Client: How does an antibody grip a surface crowded with aspartates and glutamates, with a few lysines and hydrophobic side chains among them? That is my problem with a Knr4/Smi1-like domain-containing protein from Bacillales.

The target is: MQSNQEVLTEARLQVFERIIGVQLPNHYRDFLLRYNGGYPKPYYFIISEGQGKGMVNIFYGIGGMYDNLDKKIDIFDDILNAGFLPIADDSGGNQICIGLTEKCFGNIYFGIHDEDTEDMDNMYFISENFKVFLENLYDDTEE

The starting Fv is: VH: QVQLKQSGPGLVQPGGSLSITCTVSGFSLNIYGLHWVRQSPGKGLEWLGVITRSGKQFYNTPFTSRLSINKDNSKSQVFFKMNSLQSNDTAIYYCARHGSFGSIVIGYWGQGTLVTVSA VL: DIQMTQSPVILSVSPGERVSFSCRASQSGRIKMHWYQQRTNGSPRLLIKYNPNQVSGIPSRFSGSGSGTDFTLSINSVESEDIADYYCQQEDDLFYTFGAGTKLELK

Here is the predicted structure of the unmutated complex.
């Protein structure tokens, strides 16, 4: 993880959680408090056997940085209303999301733009939680 | 089939107001937002703003003071209003939809409405 | 503000020739680039989204390339139905800017 963001305070994180109406999953909360967004290294992940690999461009943070969660929830309000939080993008504008509803809480999903639906049909399950997601990021070759 | 049908052409006096209704079919405004873009010979394509599925509005900065986008989900209609038109506002005005869920690329366009501001 | 400069203004080609449209952004970085076709009296039609991804249903002769500040749309064998204006468009979190366009015409 590479970040040049100031450390997020617990108080500021709680303001964000009040805005979205839910407390964030613990592993993701810990990530925000420690790094507050930034560029992962390594950054590849497996979508599925059929879909192949994806990549993480940047994780969003909370605060005045350009790629901030407050802005993203307004832009991607369809994702938030479907019970997901967009937490990162890939180079193709797809969103990496974390589940917020009881049935998918803390699970990591990758949304692909090819489907015209408001449900989870275009959301690919990636990892059971944020910690596992980060641990499974890999380099494709010599990187 | 996704369709966006716009109300007919307008002739506006300088200082007047423009109203265009975009009526959609083949999708729901509960799921998708709608953009407005205009096209003029002098400035080409210009993004004007969007109303999201939740009803939030984002306007391009030059138009913030005179643009209003509203909708009625039950009627499948989005209403575009712009005030204080001048001759350089003569253009074809389009409504347009996001391409897919979770995407903000503009993928589907209405037929356009020619608006002429008389000099 | 990011400005998009398209070149040339007009391309004149014969059917079957390869053609390339250039689009340059005034700043590097966060450019998500899309390409549109507009035939006479028609509405814009999305060809390439998030360069270089081709939209479903678009003929394979259309392709996108480039990165950073320099982006290219190519038609590897022009057909008469490709006569249109072509626009690049950048996207950055609902900030949308279009290029001035390139007109494709037959010789």
């Amino acid at each position: 993880m590479q970040s040049n963001q100031e450390v997020l305070t617990e108080a500021r994180l709680q303001v964000f959680e009040r805005i979205i109406g839910v407390q964030l999953p613990n592993h993701y909360r810990d990530f925000l408090l420690r790094y507050n967004g930034g560029y992962p290294k390594p950054y590849y992940f497996i979508i599925s056997e059929g879909q192949g690999k994806g990549m993480v461009n940047i994780f969003y943070g909370i605060g005045g940085m350009y790629d901030n969660l407050d802005k993203k929830i307004d832009i991607f309000d369809d994702i938030l209303n479907a019970g997901f939080l967009p937490i990162a993008d890939d180079s193709g504008g797809n969103q990496i999301c974390i589940g917020l509803t009881e049935k998918c809480f803390g699970n990591i999903y990758f949304g692909i733009h090819d489907e015209d639906t408001e449900d989870m049909d275009n959301m690919y399950f990636i990892s059971e939680n944020f910690k596992v997601f980060l641990e499974n990021l890999y380099d494709d070759t010599e990187e | 089939q996704v369709q966006l049908k716009q109300s007919g052409p307008g002739l506006v006096q300088p200082g007047g107001s423009l109203s265009i209704t975009c009526t959609v079919s083949g999708f729901s405004l509960n799921i998708y937002g709608l953009h407005w873009v205009r096209q003029s010979p002098g400035k080409g394509l210009e993004w004007l703003g969007v109303i999201t599925r939740s009803g939030k509005q984002f306007y391009n900065t030059p138009f913030t003071s005179r643009l209003s986008i509203n909708k009625d989900n039950s009627k499948s209609q989005v209403f575009f209003k712009m005030n204080s038109l001048q001759s350089n506002d003569t253009a074809i005005y389009y409504c347009a939809r996001h391409g897919s869920f979770g995407s903000i690329v503009i993928g589907y366009w209405g037929q356009g409405t020619l608006v002429t501001v008389s000099a | 503000d990011i400005q998009m400069t398209q070149s040339p203004v007009i391309l004149s080609v014969s059917p079957g020739e390869r053609v390339s449209f250039s689009c340059r952004a005034s700043q590097s970085g966060r450019i998500k680039m899309h390409w549109y076709q507009q035939r006479t009296n028609g509405s814009p039609r999305l060809l390439i989204k998030y360069n270089p991804n081709q939209v479903s249903g678009i003929p394979s002769r259309f392709s996108g390339s480039g990165s950073g500040t320099d982006f290219t749309l190519s038609i590897n064998s022009v057909e008469s139905e490709d006569i249109a204006d072509y626009y690049c468009q950048q996207e950055d979190d609902l900030f949308y800017t279009f290029g001035a366009g390139t007109k494709l015409e037959l010789k």

Consultant: It has to suit those charges while covering the nonpolar patches between them. Every structure and binding outcome here is a computational prediction, not a measurement. Numbering is sequential along each chain; binder residues carry VH or VL, and all others are the target's.

Client: Which direction does affinity move with VL Tyr50Ile?

Consultant: Downward, by prediction, so the start remains the working design. The tyrosine in CDR-L2 lies against Gly92, Gly93 and His113, whereas isoleucine only grazes Ser91 and Gly92. A flat ring probably covers this glycine-rich patch better than a branched chain.

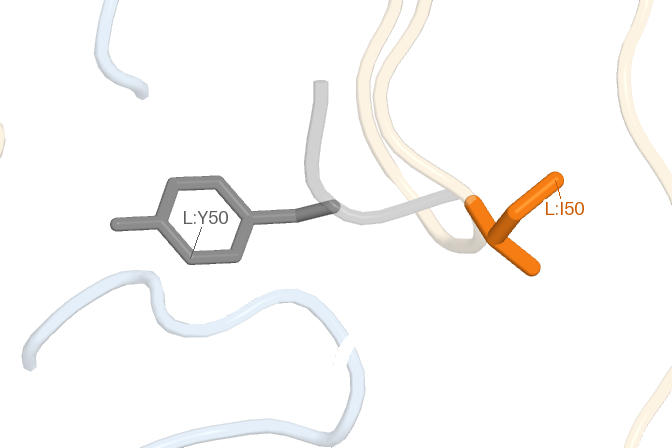
VL Tyr50Ile, with the old binder overlaid on the new pose and no target residue near enough to draw; close-ups show old side chains gray, new ones orange and target residues blue. Dashes in these pictures mark polar contacts in a single prediction; only those that persist from model to model count as bonds in the text.

Client: I'm thinking about VH Arg53Tyr. Is it worth it?

Consultant: Probably, yes. A gain in binding is predicted, and this becomes the working design. In CDR-H2, tyrosine keeps the arginine's packing against Asp77 and Asp78 and adds a hydrogen bond to Asn81. Nearby contacts reshuffle, with VH Lys56 gaining a salt bridge to Asp77. The arginine forms no salt bridge, so its charge may contribute little.

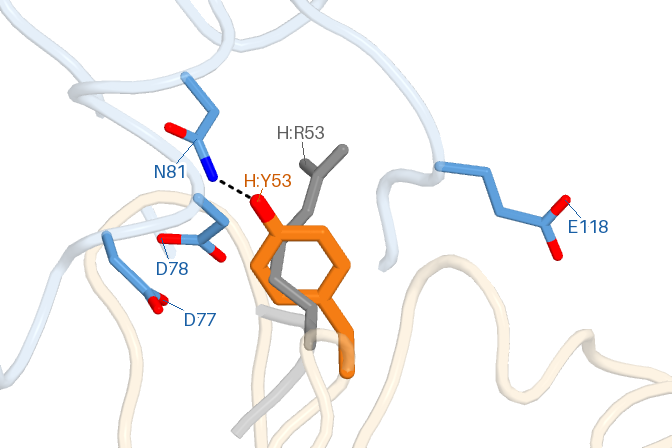
VH Arg53Tyr with target Asp77, Asp78, Asn81 and Glu118.

Client: Is the VL Gly29Tyr mutant going to bind worse?

Consultant: No, about equally in the prediction, and it isn't kept. This CDR-L1 glycine has no stable contact, while tyrosine hydrogen-bonds to Tyr39 and Asp67. Elsewhere, VL Lys49 loses its bond to the His113 backbone. New hydrogen bonds need not bring a net gain.

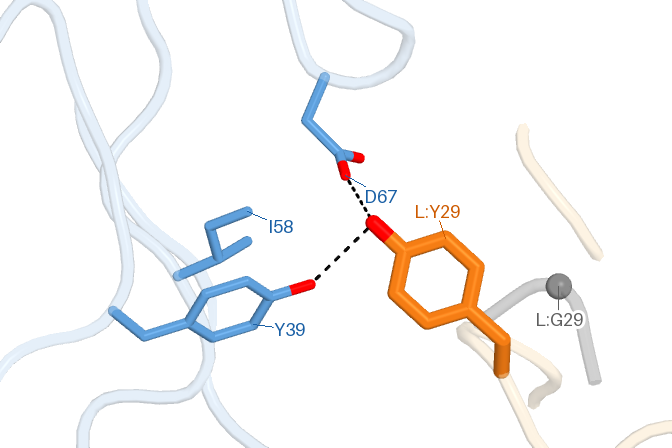
VL Gly29Tyr with target Tyr39, Ile58 and Asp67.

Client: Should I expect VH Tyr32Asp to leave binding intact, or change it?

Consultant: Expect a change for the worse, so tyrosine stays. From CDR-H1 it hydrogen-bonds to the Thr117 backbone and rests against Glu118. Aspartate gives up both and puts a negative charge near Asp78, which probably repels it. The salt bridge from VH Arg97 to Asp116 also disappears.

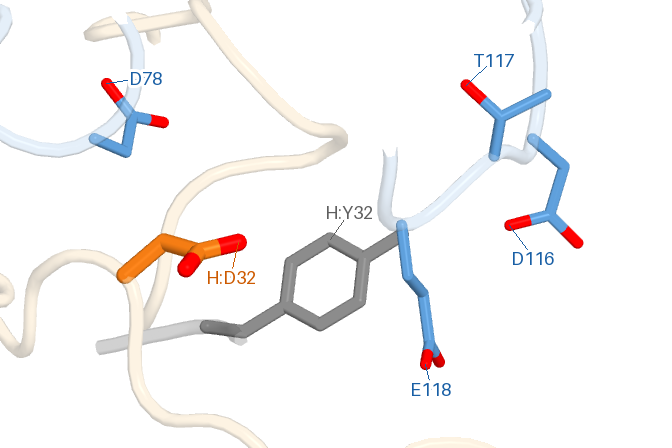
VH Tyr32Asp with target Asp78, Asp116, Thr117 and Glu118.

Client: Up, down or flat: how does VL Lys49Arg/VL Leu94Lys affect binding?

Consultant: Far down, as predicted, and neither mutation is kept. In the working design, framework residue VL Lys49 bonds to the His113 backbone and touches Asp114, while VL Leu94 in CDR-L3 sits against Ile75. The mutant cannot be placed reliably on the target. A charge beside hydrophobic Ile75 may be costly, but either mutation could be responsible.

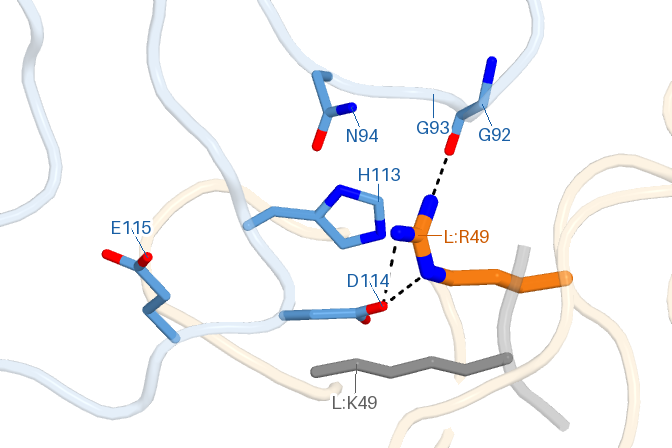
VL Lys49Arg with target Gly92, Gly93, Asn94, His113, Asp114 and Glu115.

Client: Would you tag VH Ile31His/VH Ile104Phe as better, worse or a tie?

Consultant: A predicted tie, so both isoleucines remain. Histidine in CDR-H1 loses the isoleucine's contact with Glu118, while phenylalanine in CDR-H3 meets the same Ile75 and Phe76 as before. That hydrophobic patch seems to accept a ring, although the mutations could be offsetting each other.

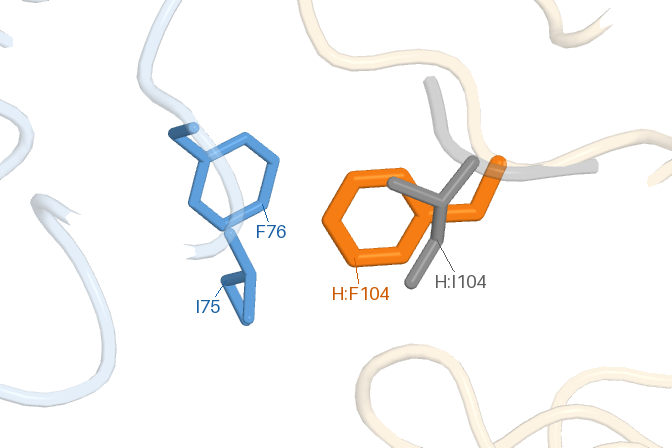
VH Ile104Phe with target Ile75 and Phe76.

Client: Which way does affinity go with VH Tyr32Leu/VL Lys49Glu?

Consultant: Downward in the prediction, leaving the working design unchanged. Leucine cannot make the tyrosine's bond to the Thr117 backbone and only brushes Glu118. Glutamate loses the lysine's hold on the His113 backbone and Asp114, and brings more acid to an acidic surface. Both changes plausibly hurt, but their shares can't be separated.

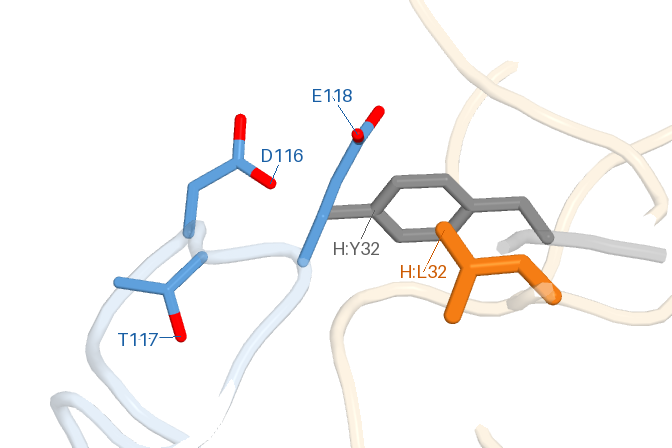
VH Tyr32Leu with target Asp116, Thr117 and Glu118.

Client: Is VL Lys32Tyr/VL Tyr50Ala worth making?

Consultant: Probably not; binding is predicted to fall steeply, and the pair is dropped. It removes the CDR-L1 lysine's salt bridge to Asp89 along with the ring covering Gly92 and His113. No trustworthy bound structure emerges to show new contacts. The loss fits the earlier VL Tyr50Ile result, without isolating either position.

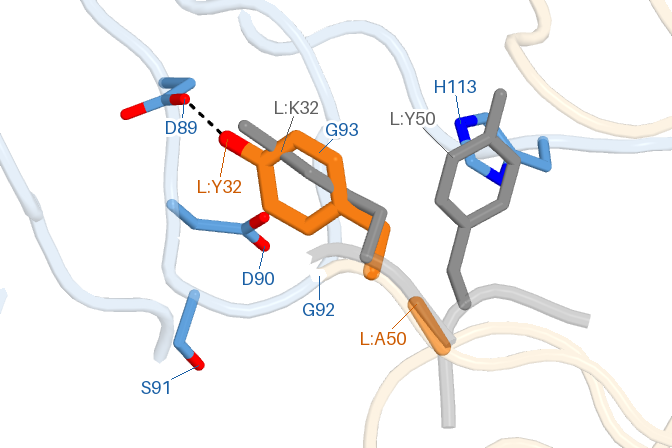
VL Lys32Tyr/VL Tyr50Ala with target Asp89 through Gly93 and His113.

Client: Will the VH Gly102Glu mutant bind worse?

Consultant: Yes, far worse by prediction, so glycine stays. This CDR-H3 residue lightly touches Phe76, Asp78, Ile79, Gly93, Gln95 and His113. With glutamate, the binding arrangement becomes uncertain. I infer that there is little room for a side chain here, and a charge near Asp78 may add to the trouble.

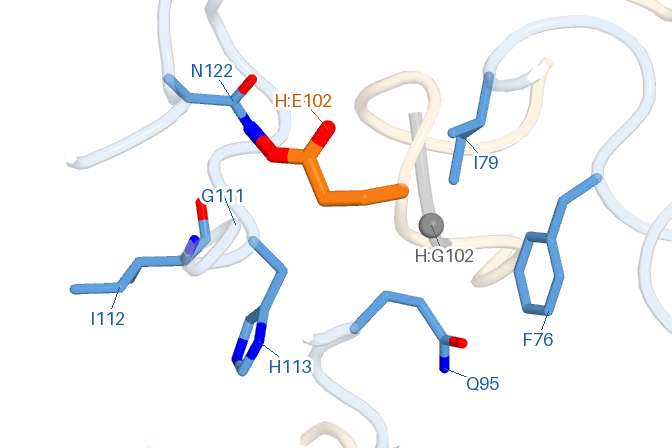
VH Gly102Glu with target residues including Phe76, Ile79, Gln95 and His113.

Client: Does VH Ser100Gln leave binding intact, or change it?

Consultant: The computed change is for the worse, and serine is retained. Its hydrogen bond from CDR-H3 to the Thr117 backbone gives way to glutamine's bonds to the Ile112 and His113 backbones. Meanwhile, salt bridges from VH Lys56 to Asp77 and VL Lys32 to Asp89 are lost. The longer chain may gain locally while shifting the wider fit.

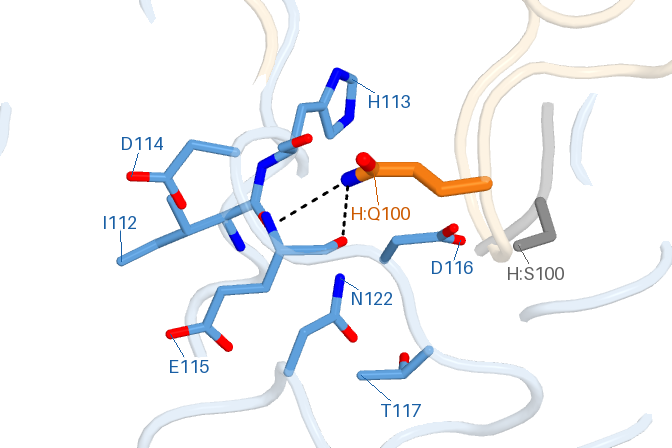
VH Ser100Gln with target Ile112 through Thr117 and Asn122.

Client: Is binding up, down or flat with VL Asp93Ser?

Consultant: Sharply down in the prediction, so serine is rejected. The CDR-L3 aspartate forms salt bridges with Lys71 and Lys72 and leans on Lys71 and Ile75, despite lying near negatively charged Asp67. The mutant has no dependable placement. Serine may be too small to replace those contacts with useful ones of its own.

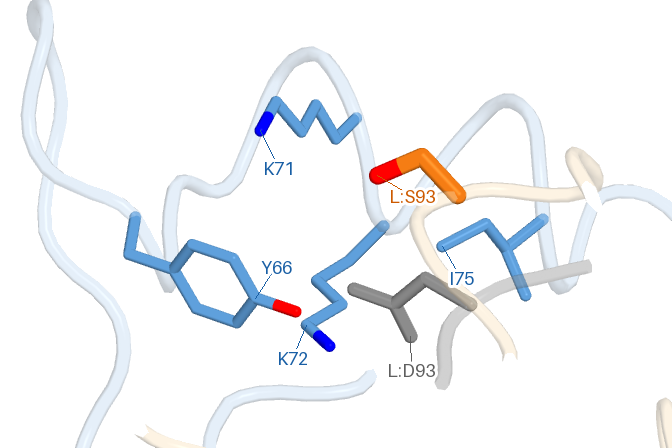
VL Asp93Ser with target Tyr66, Lys71, Lys72 and Ile75.

Client: Better, worse or a tie for VH Arg97Met/VL Asp93Gln?

Consultant: Predicted better, and both join the working design. Methionine in CDR-H3 gives up the arginine's salt bridge to Asp116 and makes no lasting target contact. Glutamine trades the aspartate's salt bridges for packing against Tyr66 and a hydrogen bond to its backbone, keeps Ile75, and removes the like charge near Asp67. Elsewhere, VH Phe27 now meets Glu118, and VH Tyr32 moves its backbone partner from Thr117 to Glu118.

Negative charge thus seems dispensable at VL position 93, at least alongside this methionine, and glutamine may have reach that serine lacks. Neither mutation can be credited alone.

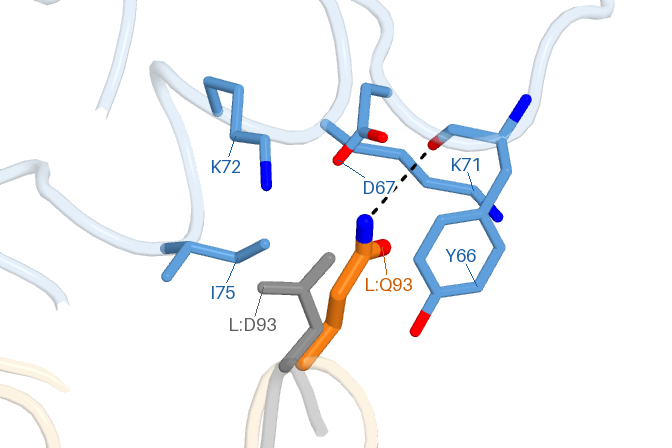
VL Asp93Gln with target Tyr66, Asp67, Lys71, Lys72 and Ile75.

Client: Where does affinity move with VH Ser100Leu/VH Gly102Tyr?

Consultant: A long way downward, as modelled, so neither is adopted. The serine only skims Asp78, His113 and Thr117, while the glycine backbone now hydrogen-bonds to Asp78. The bulkier mutant has no convincing bound position. Crowding is a likely cause, consistent with the earlier losses from enlarging each residue separately.

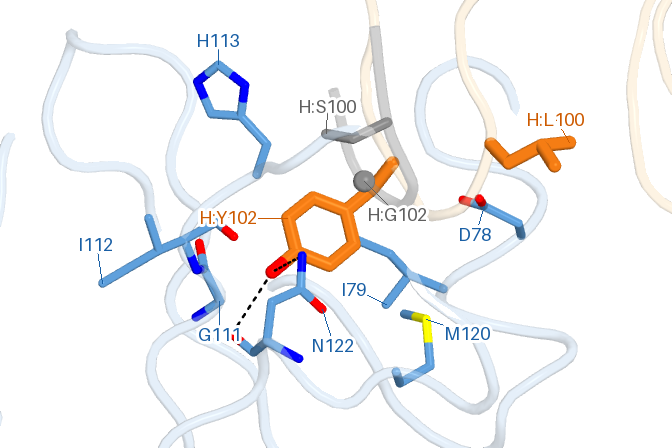
VH Ser100Leu/VH Gly102Tyr with target residues including Asp78, Ile79, His113 and Met120.

Client: What about VL Arg30Met? Is it worth it?

Consultant: Not for binding; no change is expected, and arginine stays. Its salt bridge from CDR-L1 to Asp67 is replaced by a glancing contact with Asn57. That bridge may contribute little, as often happens when water competes for charged groups.

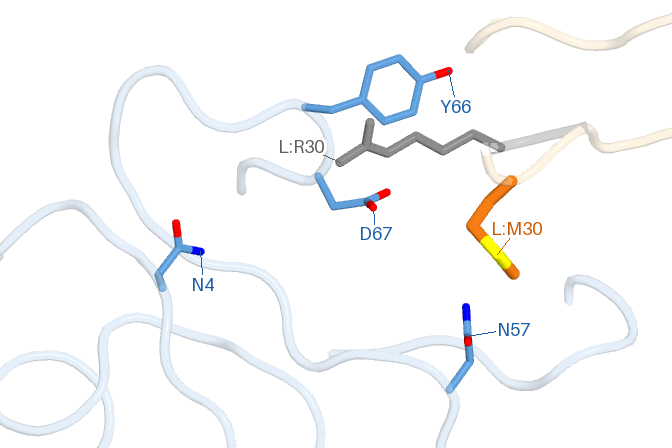
VL Arg30Met with target Asn4, Asn57, Tyr66 and Asp67.

Client: Which design is best overall?

Consultant: The one carrying VH Arg53Tyr/VH Arg97Met/VL Asp93Gln. It is predicted to bind far better than the start, with a confidently modelled interface.

Its sequence is: VH: QVQLKQSGPGLVQPGGSLSITCTVSGFSLNIYGLHWVRQSPGKGLEWLGVITYSGKQFYNTPFTSRLSINKDNSKSQVFFKMNSLQSNDTAIYYCAMHGSFGSIVIGYWGQGTLVTVSA VL: DIQMTQSPVILSVSPGERVSFSCRASQSGRIKMHWYQQRTNGSPRLLIKYNPNQVSGIPSRFSGSGSGTDFTLSINSVESEDIADYYCQQEDQLFYTFGAGTKLELK

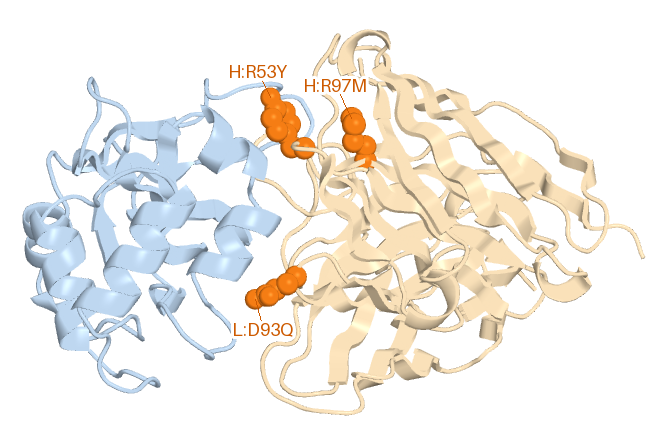
The whole final complex, with the target pale blue, the binder pale orange and side chains that differ from the start as orange spheres.

Client: What does this target want from a binder?

Consultant: The predictions favor close packing and neutral hydrogen-bonding groups over simply matching charges. That means tyrosine at VH 53 against Asp77, Asp78 and Asn81, at VH 32 beside Glu118, and at VL 50 over Gly92 and Gly93. They also favor VL Gln93 against Tyr66, paired with VH Met97.

Hydrophobic contact comes from VH Ile104 and VL Leu94 around Ile75, and from VH Phe101 against Ile79, Met120 and Met123. VH Thr52 and VH Ser54 hydrogen-bond to Asp77, and VH Lys56 pairs with Asp74. For these polar residues and VH Phe101, the evidence is modelled contacts alone.

Keep CDR-H3 small at VH Ser100 and especially VH Gly102. The predictions argue against shrinking VL 93 to serine, removing the ring at VH 32 or VL 50, and pointing new acidic side chains toward the target's own.